# Side-chain swaps in an antibody Fv against Hfq

This site on Hfq, a bacterial RNA-binding protein, poses a problem of mixed chemistry. Its strands and loops set basic, acidic and hydrophobic side chains close together, and a binder has to accommodate them all.

Target sequence: MAYPDFNADKPSAKKKGKKSHEKNRKPQDLFLLSARRNRTSVTVFLVNGFQMRGVITGFDSFVVILESDGKQQMLYKHAISTIVPIAAIDLKGAEESEE

Starting Fv: VH: QVQLVQSGAEVKKPGASVKVSCKASGYTFADQLIHWVRQAPGQGLEWMGYIYPRSGQTKYNEKFKGKATMTSDTSASTAYMELSSLRSDDTAVYYCARDSPFINFSLAYWGQGTTVTVSS VL: DIVMTQSPSTLSASVGDRVTITCKASQSIIGNLAWYQQKPGKAPKLLISDASSLQSGVPSRFSGSGSGTEFTLTISSLQPDDFATYFCQQDRLPPLTFGQGTKLEIK

Numbering is sequential along each chain. All structures and outcomes are computed, with nothing measured in a lab. Each mutant is built on and compared with the template, meaning the best design so far.

## Heavy Asp99→Trp

Heavy Asp99, in CDR-H3, only grazes target Arg53. The predicted binding outcome for tryptophan, against the template, is a large loss. The mutant cannot be placed reliably, but the indole is probably too bulky for this spot.

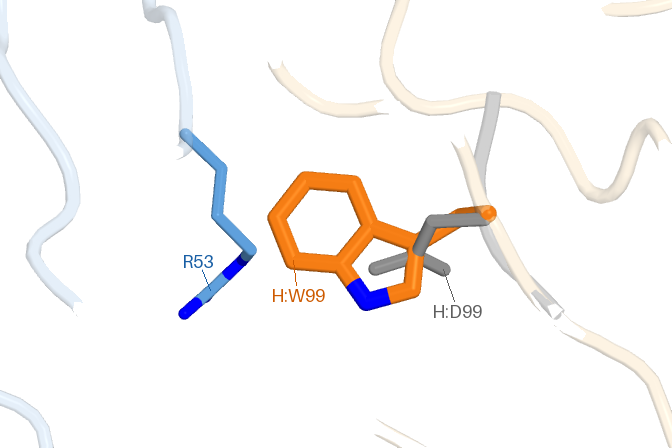
Heavy Asp99→Trp is overlaid on the template's pose, with the old side chain gray, the new one orange and target Arg53 blue. Throughout, dashed lines are the polar contacts of just the one model drawn; the text counts only contacts that most of the models share.

## Heavy Pro101→Glu

Heavy Pro101, in CDR-H3, rests against target Asp69. Bottom line on glutamate: much poorer predicted binding. No dependable pose emerges, though repulsion between the new carboxylate and that aspartate is a plausible cause.

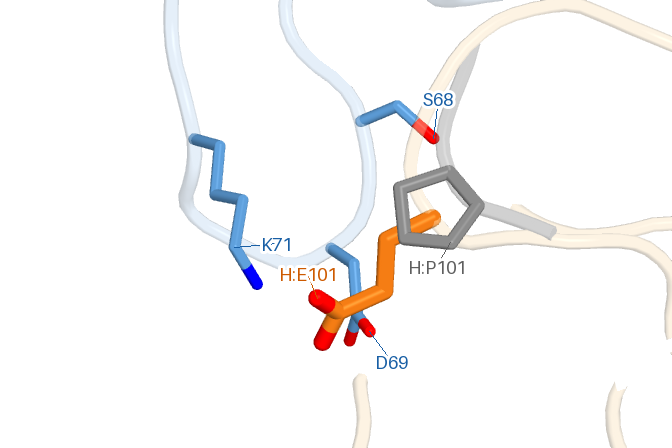
Heavy Pro101→Glu is overlaid on the template's pose beside target Ser68, Asp69 and Lys71.

## Heavy Phe102→Gln

Heavy Phe102, in CDR-H3, nestles among target Met52, Leu66, Glu67, Ser68, Lys71, Gln72 and Gln73, while its backbone hydrogen-bonds to target Ser68 and the Arg53 backbone. Once glutamine is swapped in, the predicted interaction is badly undermined. The pose becomes uncertain, perhaps because a polar amide cannot replace the ring's broad hydrophobic surface.

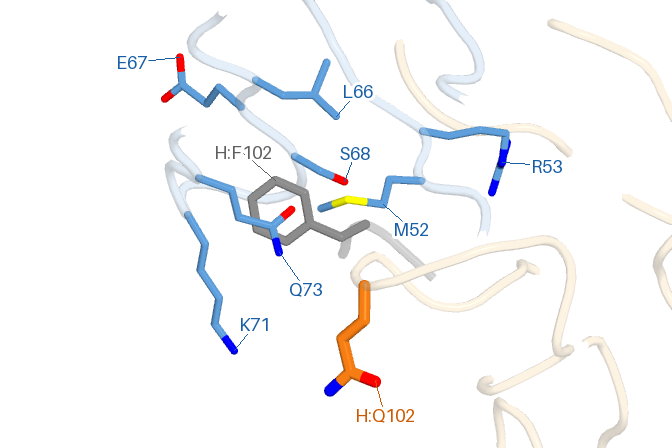
Heavy Phe102→Gln is shown among target residues including Met52, Leu66 and Lys71.

## Light Arg92→Gly

Light Arg92, in CDR-L3, hydrogen-bonds to the target Gly49 backbone and, through its own backbone, to target Gln51. The modelled outcome for glycine is a large loss of binding. There is no trustworthy pose to inspect, but glycine may make the loop too flexible.

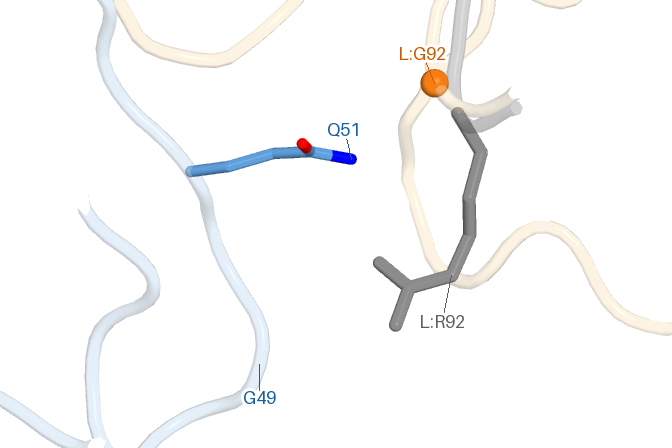
Light Arg92→Gly is overlaid on the template's pose near target Gly49 and Gln51.

## Heavy Phe102→Gly

This swap deletes the heavy Phe102 side chain, which lies against target Met52 and Leu66. Bottom line: far poorer computed binding. The complex has no well-defined arrangement, suggesting that backbone hydrogen bonds alone cannot seat the loop.

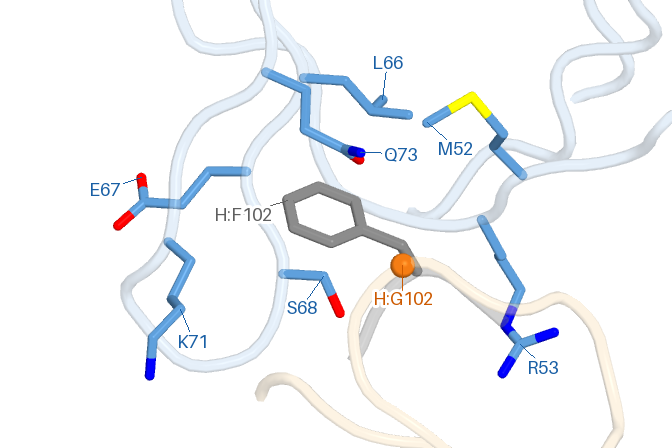
Heavy Phe102→Gly is shown with target residues including Met52, Arg53 and Ser68.

## Heavy Asp99→Glu

Heavy Asp99, at the fringe of target Arg53, is lengthened by a methylene. Once the swap is made, the predicted interaction is strengthened, and this mutant becomes the template. Glutamate forms a salt bridge with that arginine, probably because the longer chain brings its charge within reach.

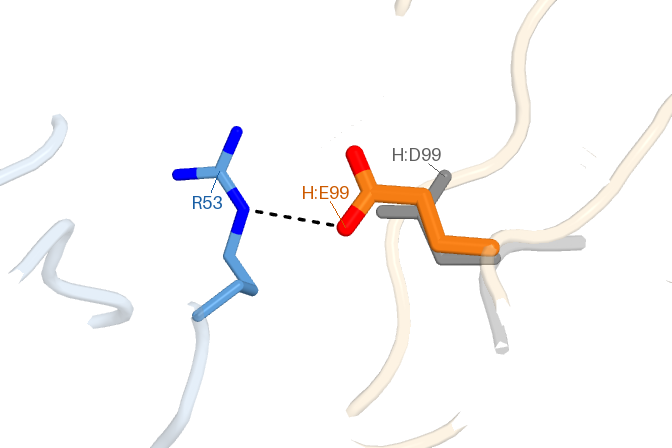
Heavy Asp99→Glu is shown beside target Arg53.

## Heavy Phe102→Ser

Serine replaces the heavy Phe102 ring in the patch around target Met52 and Leu66. Relative to the template, the predicted result is a large loss of binding. No reliable pose is found, and a small polar residue presumably leaves the patch unfilled.

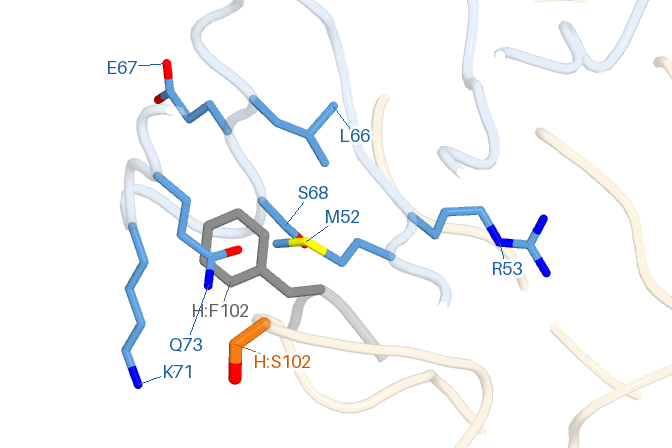
Heavy Phe102→Ser is shown among target residues including Met52, Leu66 and Gln73.

## Heavy Glu99→Tyr

Heavy Glu99 holds the salt bridge to target Arg53. Bottom line on tyrosine: much poorer modelled binding. Its contacts cannot be assigned with confidence, but like tryptophan it trades the charge for a bulky ring, and either change could hurt.

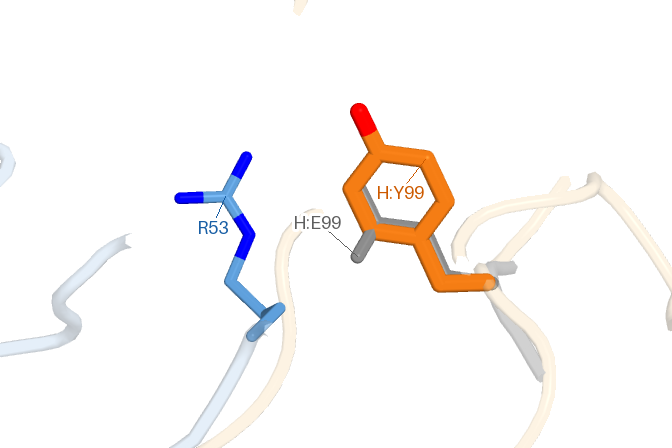
Heavy Glu99→Tyr is overlaid on the template's pose beside target Arg53.

## Light Asp91→Thr

Light Asp91, in CDR-L3, makes only glancing contact with target Gln51. With threonine in place, the computed interaction is strengthened, and the swap is carried forward. The contact stays marginal and light Arg92 loses its hydrogen bond to target Gly49, so the contacts do not explain the gain.

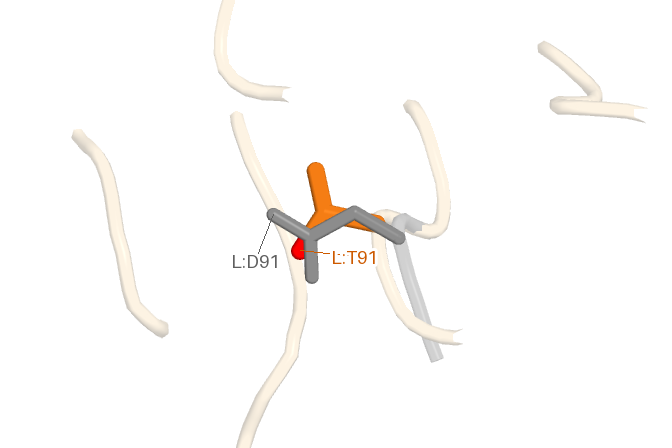
Light Asp91→Thr is shown with no target residue close enough to draw.

## Heavy Leu33→Met

Heavy Leu33, in CDR-H1, leans on target Arg53. The predicted binding outcome for methionine is a loss against the template. It touches the same arginine, so the cause is unclear, although a more flexible chain may cost more to hold still.

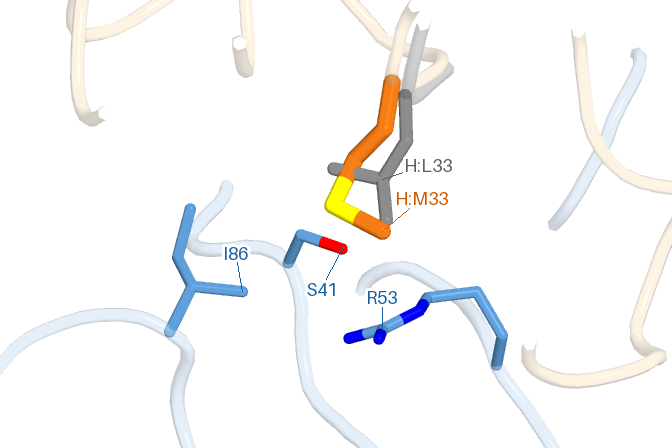
Heavy Leu33→Met is shown with target Ser41, Arg53 and Ile86.

## Heavy Asn104→Arg

Heavy Asn104, in CDR-H3, lies against target Gln51 and Arg53 and hydrogen-bonds to both. Bottom line on arginine: poorer predicted binding. It hydrogen-bonds to target Ser41, Thr43 and the Val42 backbone, but brings positive charge close to target Arg53. Among other shifts, heavy Leu33 leaves target Arg53 and heavy Phe102 loses its backbone bond to target Ser68. Repulsion and rearrangement probably outweigh the new bonds.

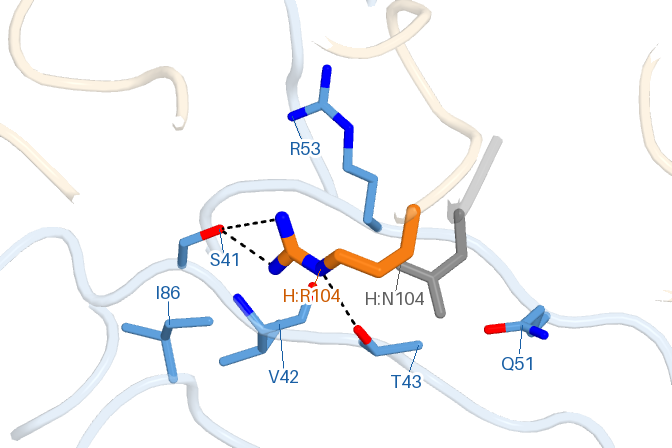
Heavy Asn104→Arg is shown with target residues including Ser41, Val42, Thr43 and Arg53.

## Heavy Asn104→Asp

The heavy Asn104 amide, bonded to target Gln51 and Arg53, becomes a carboxylate. Once this swap is made, the modelled interaction is severely undermined. Aspartate nevertheless forms a salt bridge with target Arg53 and hydrogen-bonds to target Thr43 and Gln51. These contacts do not account for the loss, which may reflect the cost of stripping water from a charge.

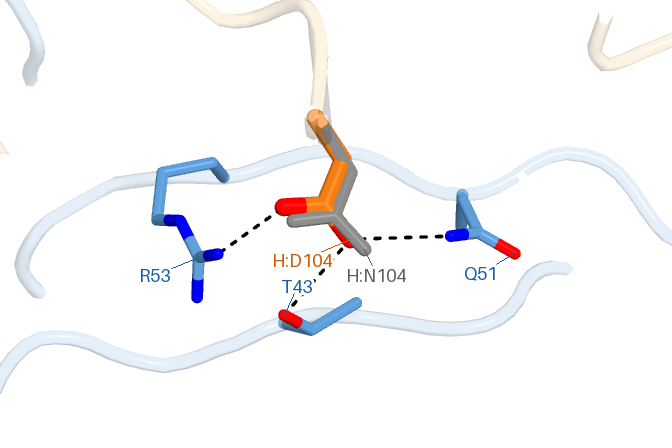
Heavy Asn104→Asp is shown with target Thr43, Gln51 and Arg53.

## Heavy Asn104→His

Histidine takes the place of heavy Asn104 against target Gln51 and Arg53. The predicted binding outcome is a wash, and the template stays. The ring touches and hydrogen-bonds to target Thr43 and Gln51, and light Asp50 meets target Phe50, which may offset the lost arginine contact.

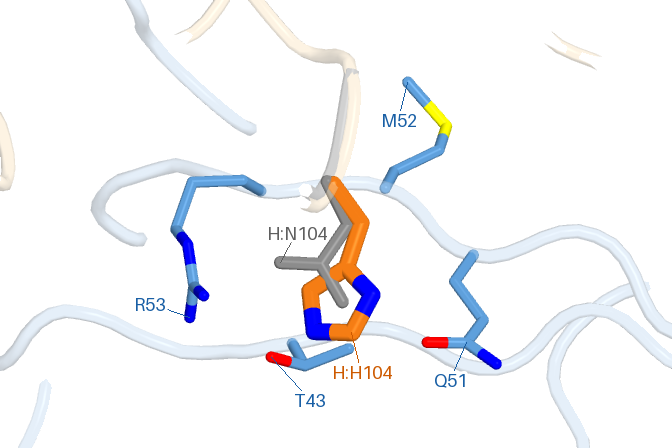
Heavy Asn104→His is shown with target Thr43, Gln51, Met52 and Arg53.

## Light Thr91→Ile

Light Thr91 just brushes target Gln51. Bottom line on isoleucine: computed binding is essentially unaffected, so threonine stays. Isoleucine is equally peripheral, which suggests that the earlier gain owes more to removing aspartate than to adding a hydroxyl.

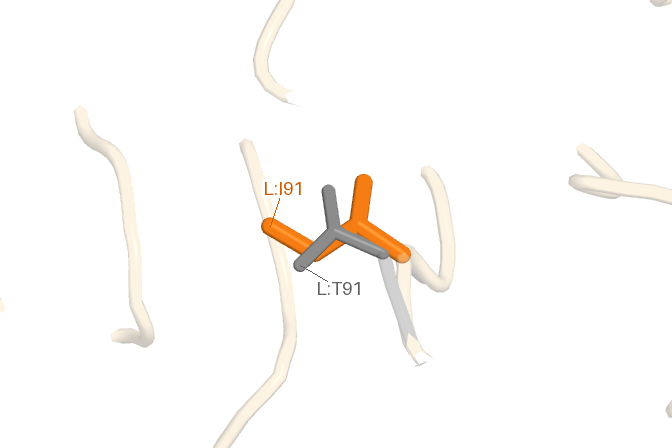
Light Thr91→Ile is shown with no target residue within drawing range.

## Heavy Pro101→Ser

Heavy Pro101 sits against target Asp69. Once serine is introduced, the predicted interaction is preserved, and the template keeps proline. Serine adds a hydrogen bond to that aspartate, while heavy Leu33 reaches target Ile86 and heavy Asn104 reaches target Thr43, all without clear benefit. A small, uncharged residue seems sufficient here.

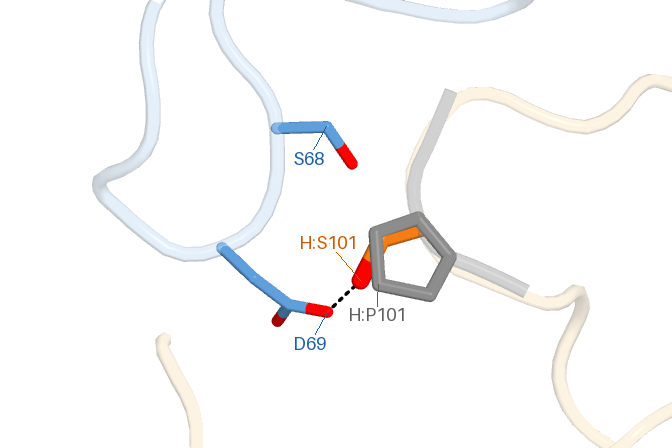
Heavy Pro101→Ser is shown beside target Ser68 and Asp69.

## Heavy Asn104→Ala

Alanine removes the heavy Asn104 amide that hydrogen-bonds to target Gln51 and Arg53. The predicted binding outcome is a gain, making this mutant the template. Alanine still touches both residues and forms a backbone-to-backbone hydrogen bond with target Gln51. Heavy Glu99 settles against target Arg53, light Asn32 bonds to the target Gly49 backbone, and light Asp50 contacts target Phe50. The small methyl probably lets the loop lie closer to the target strand.

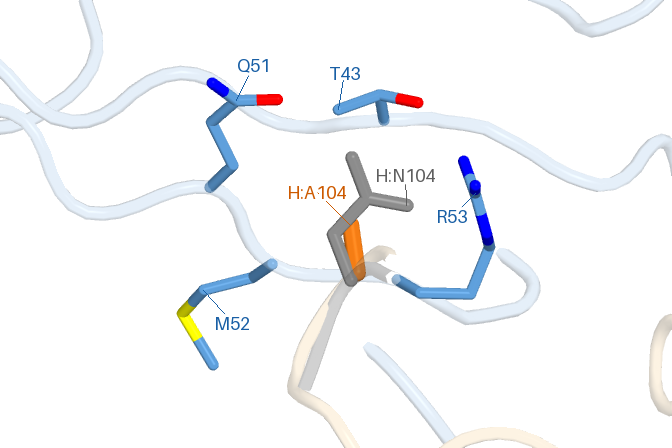
Heavy Asn104→Ala is shown with target Thr43, Gln51, Met52 and Arg53.

## Heavy Ala104→Tyr

Heavy Ala104 touches target Gln51 and Arg53, pairing backbones with the glutamine. Bottom line on tyrosine: far poorer predicted binding. It contacts target Thr43, Gln51 and Arg53, but the backbone pairing disappears, as does the bond from light Asn32 to target Gly49. The ring likely props the surfaces apart.

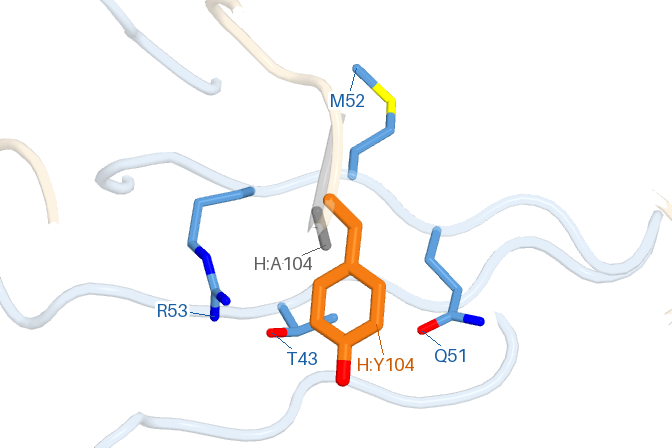
Heavy Ala104→Tyr is shown with target Thr43, Gln51, Met52 and Arg53.

## Light Arg92→Phe

In this template, light Arg92 bonds to target Gln51 through its backbone. With phenylalanine swapped in, the modelled interaction is preserved, and the template is unchanged. The backbone bond survives, although light Asn32 loses its own bond to that glutamine. Taken with the glycine mutant on an earlier template, this suggests that having a side chain matters more here than its charge.

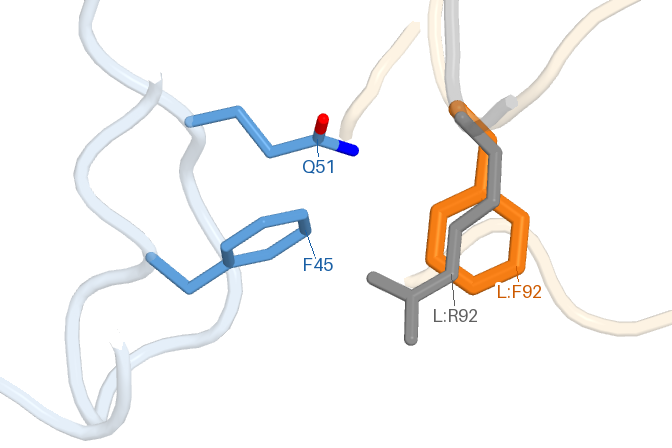
Light Arg92→Phe is shown with target Phe45 and Gln51.

## Heavy Asp99→Glu + heavy Asn104→Ala + light Asp91→Thr

The top-ranked design carries these three swaps. Its interface is modelled with confidence, and its predicted binding is far better than that of the starting Fv.

Final Fv: VH: QVQLVQSGAEVKKPGASVKVSCKASGYTFADQLIHWVRQAPGQGLEWMGYIYPRSGQTKYNEKFKGKATMTSDTSASTAYMELSSLRSDDTAVYYCARESPFIAFSLAYWGQGTTVTVSS VL: DIVMTQSPSTLSASVGDRVTITCKASQSIIGNLAWYQQKPGKAPKLLISDASSLQSGVPSRFSGSGSGTEFTLTISSLQPDDFATYFCQQTRLPPLTFGQGTKLEIK

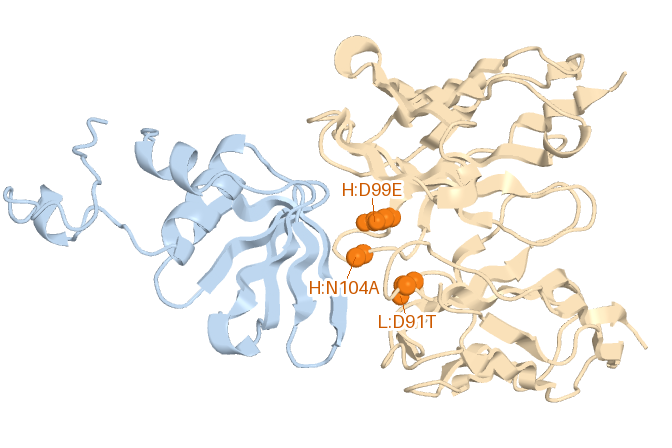
The whole final complex is shown with Hfq pale blue, the Fv pale orange and the side chains that differ from the start as orange spheres.

## What Hfq wants from a binder

The predictions favor an interface centred on heavy CDR-H3: a phenylalanine ring at 102 against target Met52 and Leu66, a glutamate at 99 long enough to reach target Arg53, and an alanine at 104 that permits backbone pairing with target Gln51. Around this core, heavy Asp31 and Arg98 form salt bridges with target Arg39 and Asp69 respectively, and heavy CDR-H2 covers target Ile86, though no mutant tests those binder residues.

Heavy 33 favors leucine over methionine. There is more latitude at heavy 101 (proline or serine), light 91 (uncharged threonine or isoleucine) and light 92 (arginine or phenylalanine).

The predictions argue against small or polar residues at heavy 102, aromatics at heavy 99, glutamate at heavy 101, glycine at light 92, and tyrosine or either charge at heavy 104, even where the swap adds a salt bridge.